# Substitutions in a minibinder against a bacterial pyrophosphokinase

A protein surface that mixes oily side chains with charged and polar ones poses a double problem: a partner must cover the first kind without stripping water from the second and offering nothing in return. Such a site, built from helices and loops, was the target here, on 2-amino-4-hydroxy-6-hydroxymethyldihydropteridine pyrophosphokinase from a Rhodospirillaceae bacterium.

Target sequence: MIYVGIGSNLSSKGFSTPYQTVLSAIEHFPKFGLKVRKQSDLYESEPVPISSQPWFVNGVVEISSTKGASDILKTLHSIEDLFGRKRSALNAARTLDLDLLDYKGMIINDNPNLILPHPRINKRAFVILPLQNICPDWQSPLTKQKVSDLVTLLPEDQKIRKIDYW

Starting minibinder, 82 residues: RRRRRLRRRLARRVRRRLRRLARELPEKGLKESDVDEIIRLFENGEIALAQIPFAVAMRANFTNEDVRSLFSMVFDIYLEVQ

Backbone model:
Amino acid sequence: MIYVGIGSNLSSKGFSTPYQTVLSAIEHFPKFGLKVRKQSDLYESEPVPISSQPWFVNGVVEISSTKGASDILKTLHSIEDLFGRKRSALNAARTLDLDLLDYKGMIINDNPNLILPHPRINKRAFVILPLQNICPDWQSPLTKQKVSDLVTLLPEDQKIRKIDYW
Amino acid sequence: RRRRRLRRRLARRVRRRLRRLARELPEKGLKESDVDEIIRLFENGEIALAQIPFAVAMRANFTNEDVRSLFSMVFDIYLEVQ
């Protein structure tokens, strides 16, 4: 199973919202050889540090692909480039962020450009909650911690909520 | 340098397609002057390629389905000129 984290805190130019950015990216993953198998609910999270910027929208996607982990990462970076990257201090909000979280349970820790599982996965509510949403039985390949246990260990000061469309 | 040439090629192809769309679907209200402004923003680096569909939707009467079609168009053009 291959898991990708996705997030957006869209620029202040008024052309899109974080929801539309995340959804549009996921919808077009197949054009880049990333078959979408499952998509989590989306969550809103408070900027860190607290600011007047919009909250981040985050999710996790389970994909399948014939690509190796390095090629998937290159593909994710290409997609990020199409949506634009952080350009300046004034535009500190992320346009689109794609993270390779887990690639078939592999552990890679000797390549600074490709670390698997993603090194910050265990501490981030905006990753752990969506990941639990699509894979409740997920275990870290590295630590063997279950996602349900990771949820109980999340810092209490990370404000996050599931987005309801009703 | 290579990225600048790519951006110019993308700009030309996307401009051509959007101008065609403006002429073919006048009821949507997209003007060729709007297309030229949007493409100028893209060429100057002020918006990214995937922000073009949203910029069009802000200036014209495009439905969610139309915006999805615009995303398909820009991504197809990107993959063609790679």
């Amino acid at each position: 199973m291959i898991y990708v984290g996705i997030g957006s805190n869209l620029s202040s130019k008024g052309f899109s919202t974080p929801y539309q950015t995340v959804l549009s990216a996921i919808e077009h993953f197949p054009k880049f050889g990333l078959k979408v198998r499952k998509q989590s609910d989306l969550y809103e999270s408070e900027p860190v540090p607290i600011s007047s910027q919009p909250w981040f929208v985050n999710g996790v996607v389970e994909i399948s692909s014939t690509k190796g982990a390095s090629d998937i990462l290159k593909t994710l970076h290409s997609i990020e480039d199409l949506f634009g990257r952080k350009r300046s201090a004034l535009n500190a909000a992320r346009t689109l962020d794609l993270d390779l979280l887990d690639y078939k349970g592999m552990i890679i820790n000797d390549n600074p450009n490709l670390i698997l599982p993603h090194p910050r996965i265990n501490k981030r509510a905006f990753v752990i909650l969506p990941l639990q949403n699509i894979c409740p039985d997920w275990q870290s390949p590295l630590t063997k911690q279950k996602v349900s246990d990771l949820v109980t260990l999340l810092p209490e000061d990370q404000k996050i909520r599931k987005i309801d469309y009703w | 340098r290579r990225r600048r040439r790519l951006r110019r090629r993308l700009a030309r192809r996307v401009r051509r397609r959007l101008r065609r769309l403006a002429r073919e679907l006048p009821e949507k209200g997209l003007k060729e002057s709007d297309v030229d402004e949007i493409i100028r923003l893209f060429e100057n680096g002020e918006i990214a390629l995937a922000q073009i569909p949203f910029a069009v939707a802000m200036r014209a009467n495009f439905t969610n389905e139309d915006v999805r079609s615009l995303f398909s168009m820009v991504f197809d053009i990107y993959l063609e000129v790679q």

All structures and binding outcomes were predicted by computer rather than measured. Each mutant was made from the incumbent, the best design so far, and compared with it. Substitutions always refer to the binder.

## Leu41→Phe and Ala55→Arg

Neither Leu41, in helix 2, nor Ala55, in helix 3, had a steady hold on the target. With both enlarged, predicted affinity was far lower, and the starting design stayed. The mutant could not be placed reliably on the target. Added bulk or charge may have disturbed packing, but neither substitution could be singled out.

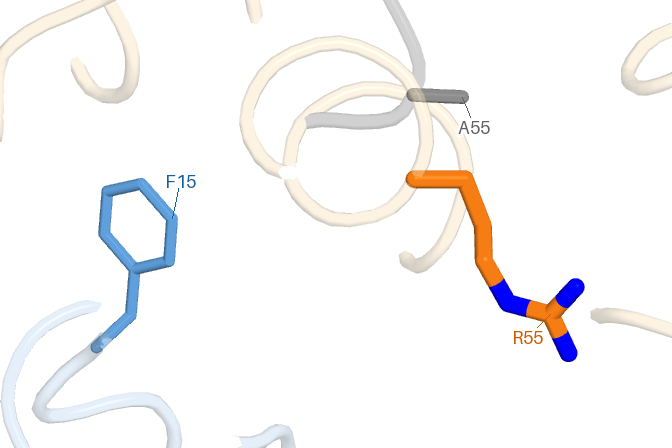
Ala55→Arg near target Phe15, with the old side chain gray, the new one orange and the target blue. Each close-up shows one of several predicted models, with close polar atoms joined by dashes; some don't hold up in repeat predictions, and the text doesn't count them.

## Met58→Gly and Phe71→Met

Met58, in helix 3, rested on target Phe15, while Phe71, in helix 4, met target Ser24, His28 and Phe83. The mutant came out ahead in the prediction and became the incumbent. Gly58 made no lasting contact, and Met71 kept only target His28. Fewer contacts did not explain the gain, though relief of crowding was one possibility.

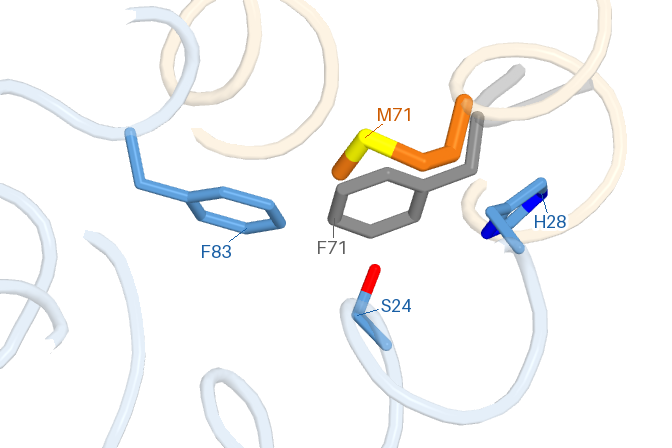
Phe71→Met beside target Ser24, His28 and Phe83.

## Ala50→Asn

Ala50, in helix 3, lay against target Phe83 and shared a backbone hydrogen bond with target Leu82. The calculation strongly disfavored asparagine, which was dropped. No dependable bound arrangement emerged. Where backbones approach so closely, there was probably little room for a larger, polar group.

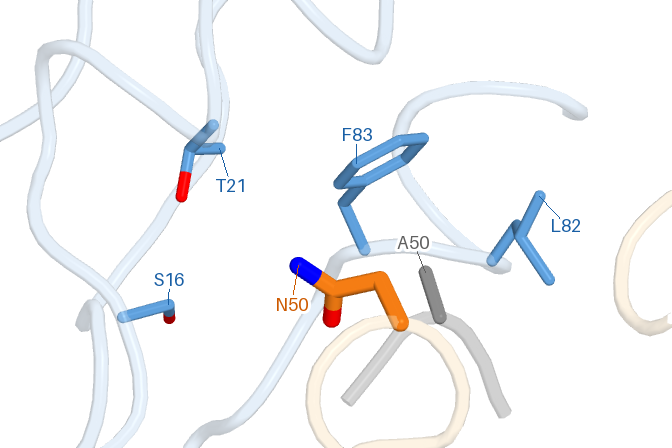
Ala50→Asn among target Ser16, Thr21, Leu82 and Phe83.

## Gly45→Asn

Gly45 sat in a binder loop without a steady target partner. Predicted affinity was essentially unchanged, so the incumbent kept glycine. Asn45 found no partner either, suggesting that its side chain was accommodated away from the interface.

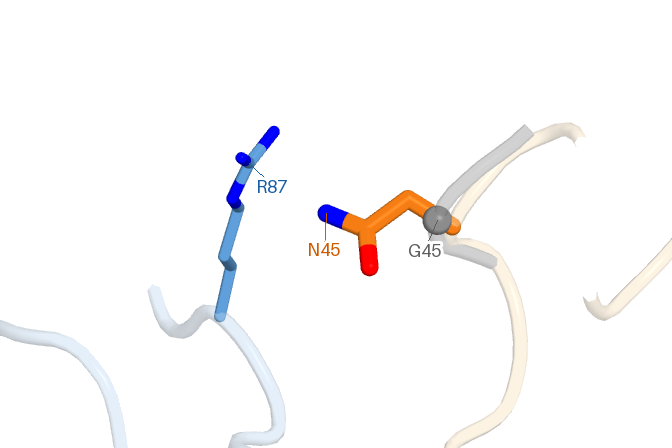
Gly45→Asn shown with target Arg87.

## Tyr78→Arg

Tyr78, in helix 4, covered target Phe32 and Leu82. This mutant fell far behind in the prediction and was set aside. Arg78 reached target Leu82 but not Phe32, and binder Leu49 lost both its packing and its backbone hydrogen bond to target Leu82. The flat ring probably braced this region in a way that a flexible, charged chain could not.

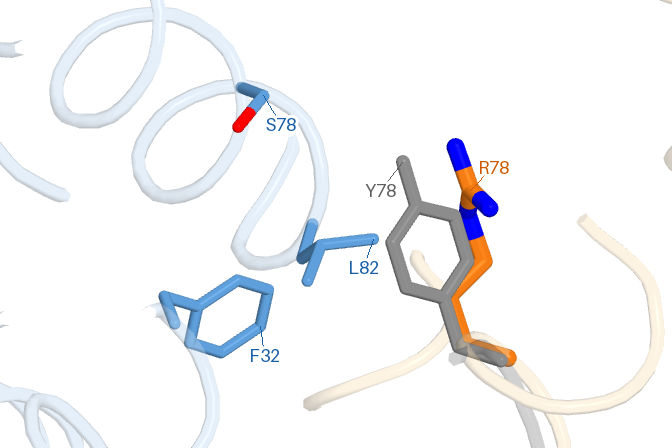
Tyr78→Arg beside target Phe32, Ser78 and Leu82.

## Phe75→His

Phe75, in helix 4, nestled among target His28, Phe32, Leu82 and Phe83. Histidine was expected to reduce affinity greatly, and phenylalanine stayed. The modelled complex was too uncertain to read. A smaller, more polar ring would likely fill this largely hydrophobic patch poorly and cost more to remove from water.

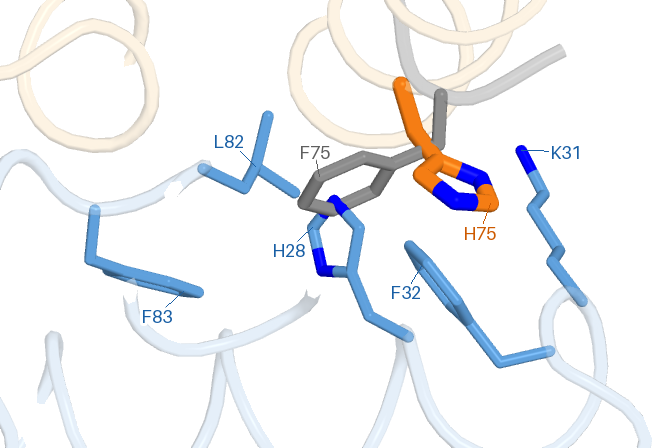
Phe75→His among target His28, Lys31, Phe32, Leu82 and Phe83.

## Ala48→Gly

Ala48, in the loop before helix 3, touched target Phe83. Glycine was favored by the calculation and carried forward. It only grazed target Leu82, Phe83 and Gly84, but binder Ala50 gained packing against target Leu82, and binder Ser72 gained a backbone hydrogen bond to target Lys31. Removing the methyl group may have given the loop room or freedom to seat its neighbors better.

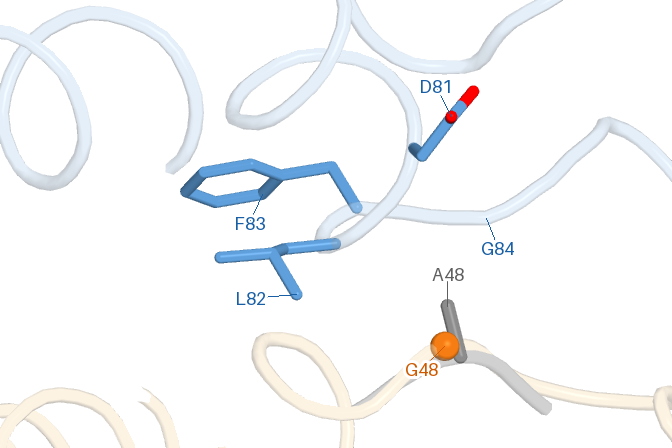
Ala48→Gly near target Asp81, Leu82, Phe83 and Gly84.

## Phe54→Val and Leu79→Phe

Phe54, in helix 3, spanned target Phe15, Ser16 and Gln20, and Leu79, in helix 4, leaned on target Lys31 and Phe32. Predicted affinity was lower, and the incumbent stood. Phe79 kept the same partners, whereas Val54 reached only target Ser16. Binder Ile47 and Ala55 also lost target Phe15, and binder Ala50 lost its packing with target Leu82. Valine's short reach seemed the likelier cause, although it was not tested alone.

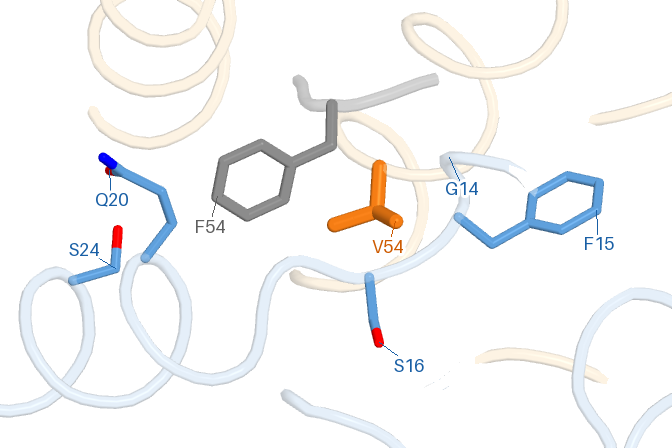
Phe54→Val beside target Phe15, Ser16 and Gln20.

## Gly48→Ala, Phe54→Tyr and Ser69→Lys

Gly48 skimmed target Leu82 through Gly84, Phe54 lay across target Phe15, Ser16 and Gln20, and Ser69, in helix 4, had no regular partner. The combination came out behind in the prediction and was not kept. Ala48 regained target Phe83, Tyr54 lost target Gln20, and Lys69 engaged nothing. Binder Gln51 gained a hydrogen bond to target Ser12, but the contacts that had arrived with Gly48 vanished, so restoring alanine plausibly contributed.

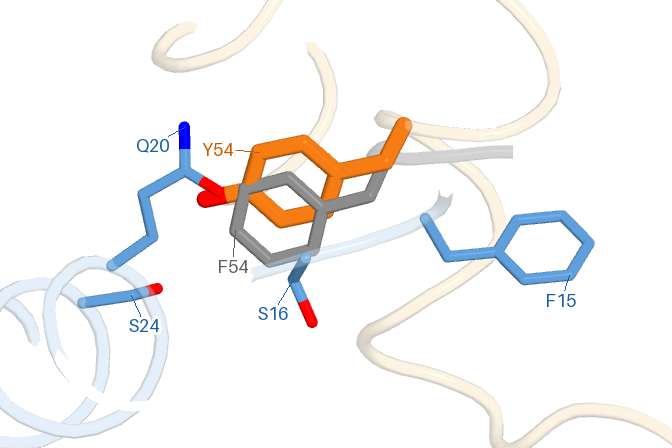
Phe54→Tyr beside target Phe15, Ser16, Gln20 and Ser24.

## Ile47→Val, Ala55→Gly and Arg68→Ala

In the incumbent, loop residue Ile47 and helix 3 residue Ala55 both touched target Phe15, while Arg68, in helix 4, formed a salt bridge with target Glu27. The prediction was about level, and nothing was carried forward. Val47 held its contact, Gly55 and Ala68 scarcely reached the target, and binder Ser72 lost its backbone bond to target Lys31. New packing, of binder Leu41 on target Phe15 and binder Phe54 on target Ser24, may have compensated. Alternatively, the salt bridge was worth little, as is common near water.

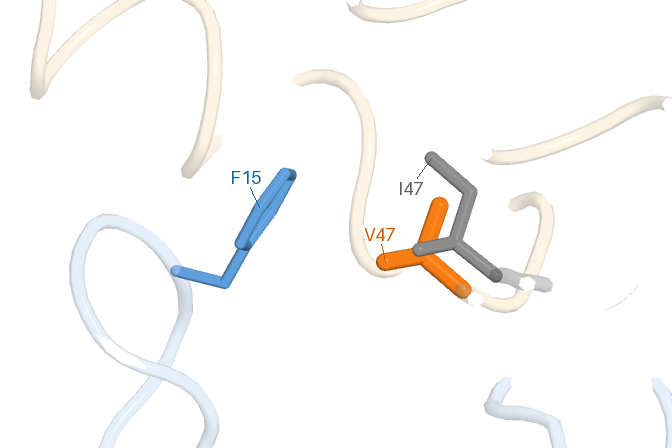
Ile47→Val next to target Phe15.

## Phe75→His in the Gly48 background

Phe75 still sat among target His28, Phe32, Leu82 and Phe83. With histidine, predicted affinity dropped steeply, leaving the incumbent in place. Once more no trustworthy complex was obtained, which strengthened the inference that this position needed a hydrophobic side chain.

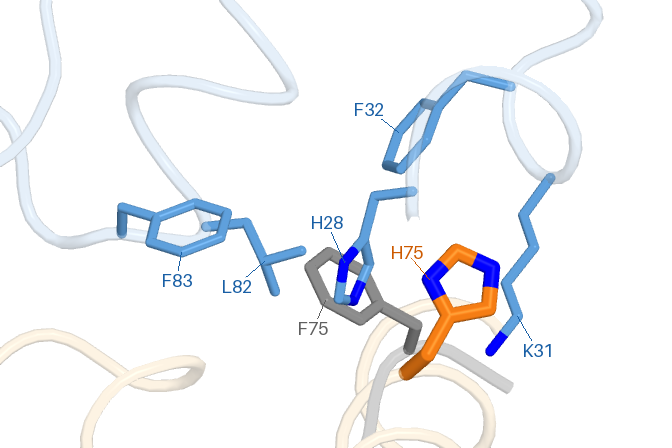
Phe75→His with target His28, Lys31, Phe32, Leu82 and Phe83.

## Leu21→Ile, Gln51→Glu and Val81→Leu

Gln51, in helix 3, rested against target Phe83, while Leu21, in helix 1, and Val81, in helix 4, had no steady target contacts. Together the substitutions were expected to enhance affinity, and all entered the incumbent. Ile21 and Leu81 stayed off the interface. Glu51 kept target Phe83 and hydrogen-bonded to the backbone and side chain of target Ser12. Binder Glu46 gained a salt bridge with target Lys13 and binder Leu41 reached target Phe15, although binder Ser72 lost its backbone bond to target Lys31. A carboxylate accepts hydrogen bonds well, making Glu51 a plausible but unproven source of the gain.

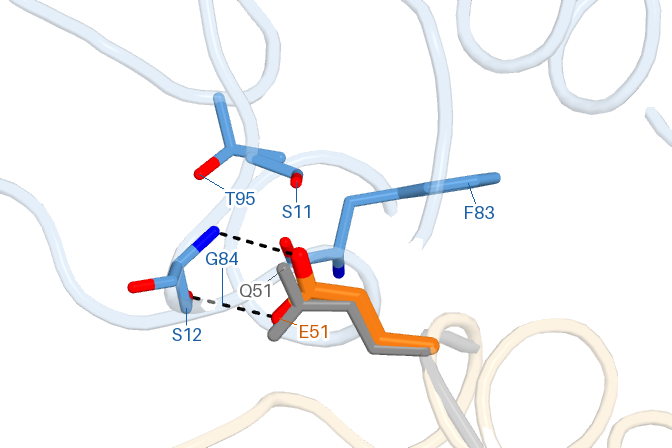
Gln51→Glu among target Ser11, Ser12, Phe83, Gly84 and Thr95.

## Glu51→Thr, Phe54→Ile and Ser72→Thr

Glu51 engaged target Ser12 and Phe83, Phe54 covered target Phe15, Ser16 and Gln20, and Ser72, in helix 4, had a side-chain hydrogen bond to target Lys31. The mutant was heavily disfavored by the calculation and discarded. Thr51 bonded instead to the backbone of target Phe83, Ile54 shifted to target Thr21, and Thr72 only brushed target His28 and Lys31. Binder Leu41 and Glu46 lost their partners too. The β-branched replacements apparently fitted poorly as a set, loosening the hold on the target's Ser12 loop.

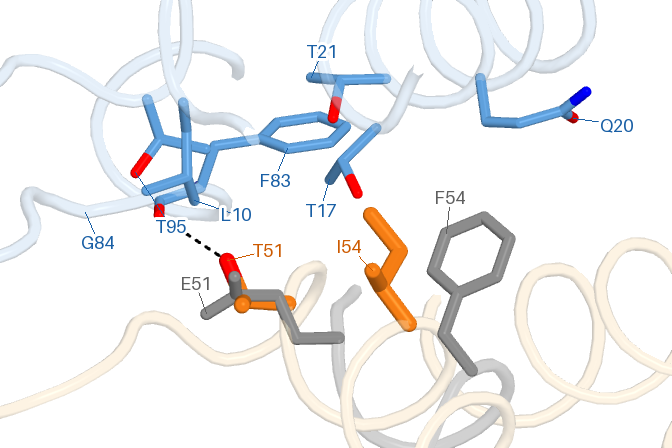
Glu51→Thr and Phe54→Ile with target residues including Gln20, Thr21 and Phe83.

## Glu46→Arg and Ser72→Gly

Loop residue Glu46 paired with target Lys13, and Ser72 hydrogen-bonded to target Lys31. Predicted affinity was much lower, so both original residues stayed. Arg46 made a backbone hydrogen bond to target Lys13 in place of the salt bridge, and Gly72 hardly met the target. Binder Ile47 lost target Ser12, binder Glu51 lost its bond to that residue's backbone, and binder Leu41 lost target Phe15. Repulsion between positive charges may have displaced the loop, though glycine could also have weakened helix 4.

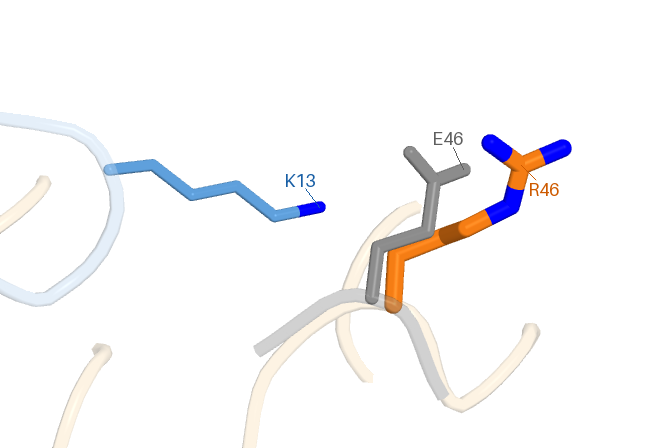
Glu46→Arg beside target Lys13.

## Arg1→Ser and Gly58→Lys

Neither Arg1, at the binder's N terminus, nor Gly58, in helix 3, made lasting contact with the target. The calculation favored this mutant, which became the incumbent. Ser1 remained unengaged, Lys58 lay against target Phe15, and binder Gly45 gained a backbone hydrogen bond to target Lys86. Lysine may have covered the ring with its methylene groups while leaving its charge in water. However, methionine had also touched that ring and was removed in a favored mutant, so the contact alone was an incomplete explanation.

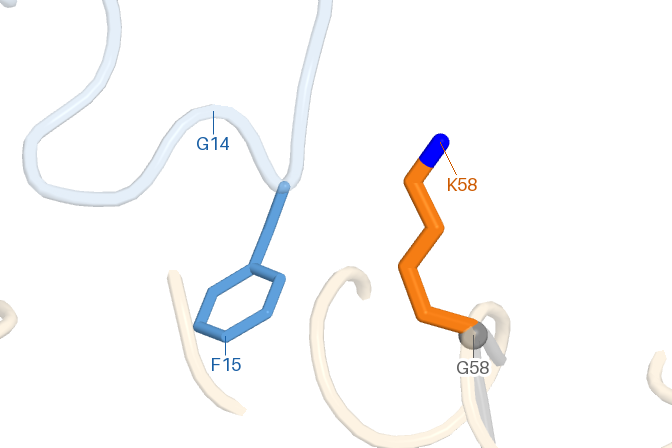
Gly58→Lys near target Gly14 and Phe15.

## The resulting design

This last incumbent was the best overall, far ahead of the start in the prediction and with a confidently modelled interface. It carried Arg1→Ser, Leu21→Ile, Ala48→Gly, Gln51→Glu, Met58→Lys (by way of glycine), Phe71→Met and Val81→Leu.

Final sequence: SRRRRLRRRLARRVRRRLRRIARELPEKGLKESDVDEIIRLFENGEIGLAEIPFAVAKRANFTNEDVRSLMSMVFDIYLELQ

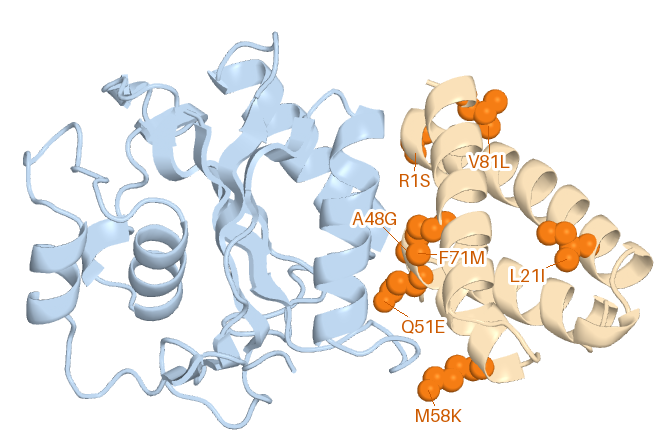
The final complex, with the target pale blue, the binder pale orange and side chains that differ from the start as orange spheres.

## What the predictions favored against this target

The predictions favored hydrophobic cover over target Phe32, Leu82 and Phe83, supplied by the rings of binder Phe75 and Tyr78, with Leu79 alongside. Near the backbone hydrogen bonds to target Leu82, they favored small binder residues: glycine at 48 and alanine at 50. The preferences at 48, 50, 75 and 78 were the firmest lessons, since each came from a single substitution.

Evidence at the target's Ser12 to Ser16 loop came from combined substitutions and was less certain. Favored binders offered acidic side chains at 46 and 51 for target Lys13 and Ser12, and phenylalanine at 54 with lysine at 58 for target Phe15. The salt bridge from binder Arg68 appeared dispensable.

The calculations argued against histidine at binder position 75, arginine at 78 and asparagine at 50. More tentatively, they also discouraged reversing the charge at 46, replacing Phe54 or Ser72, and enlarging 41 and 55 together.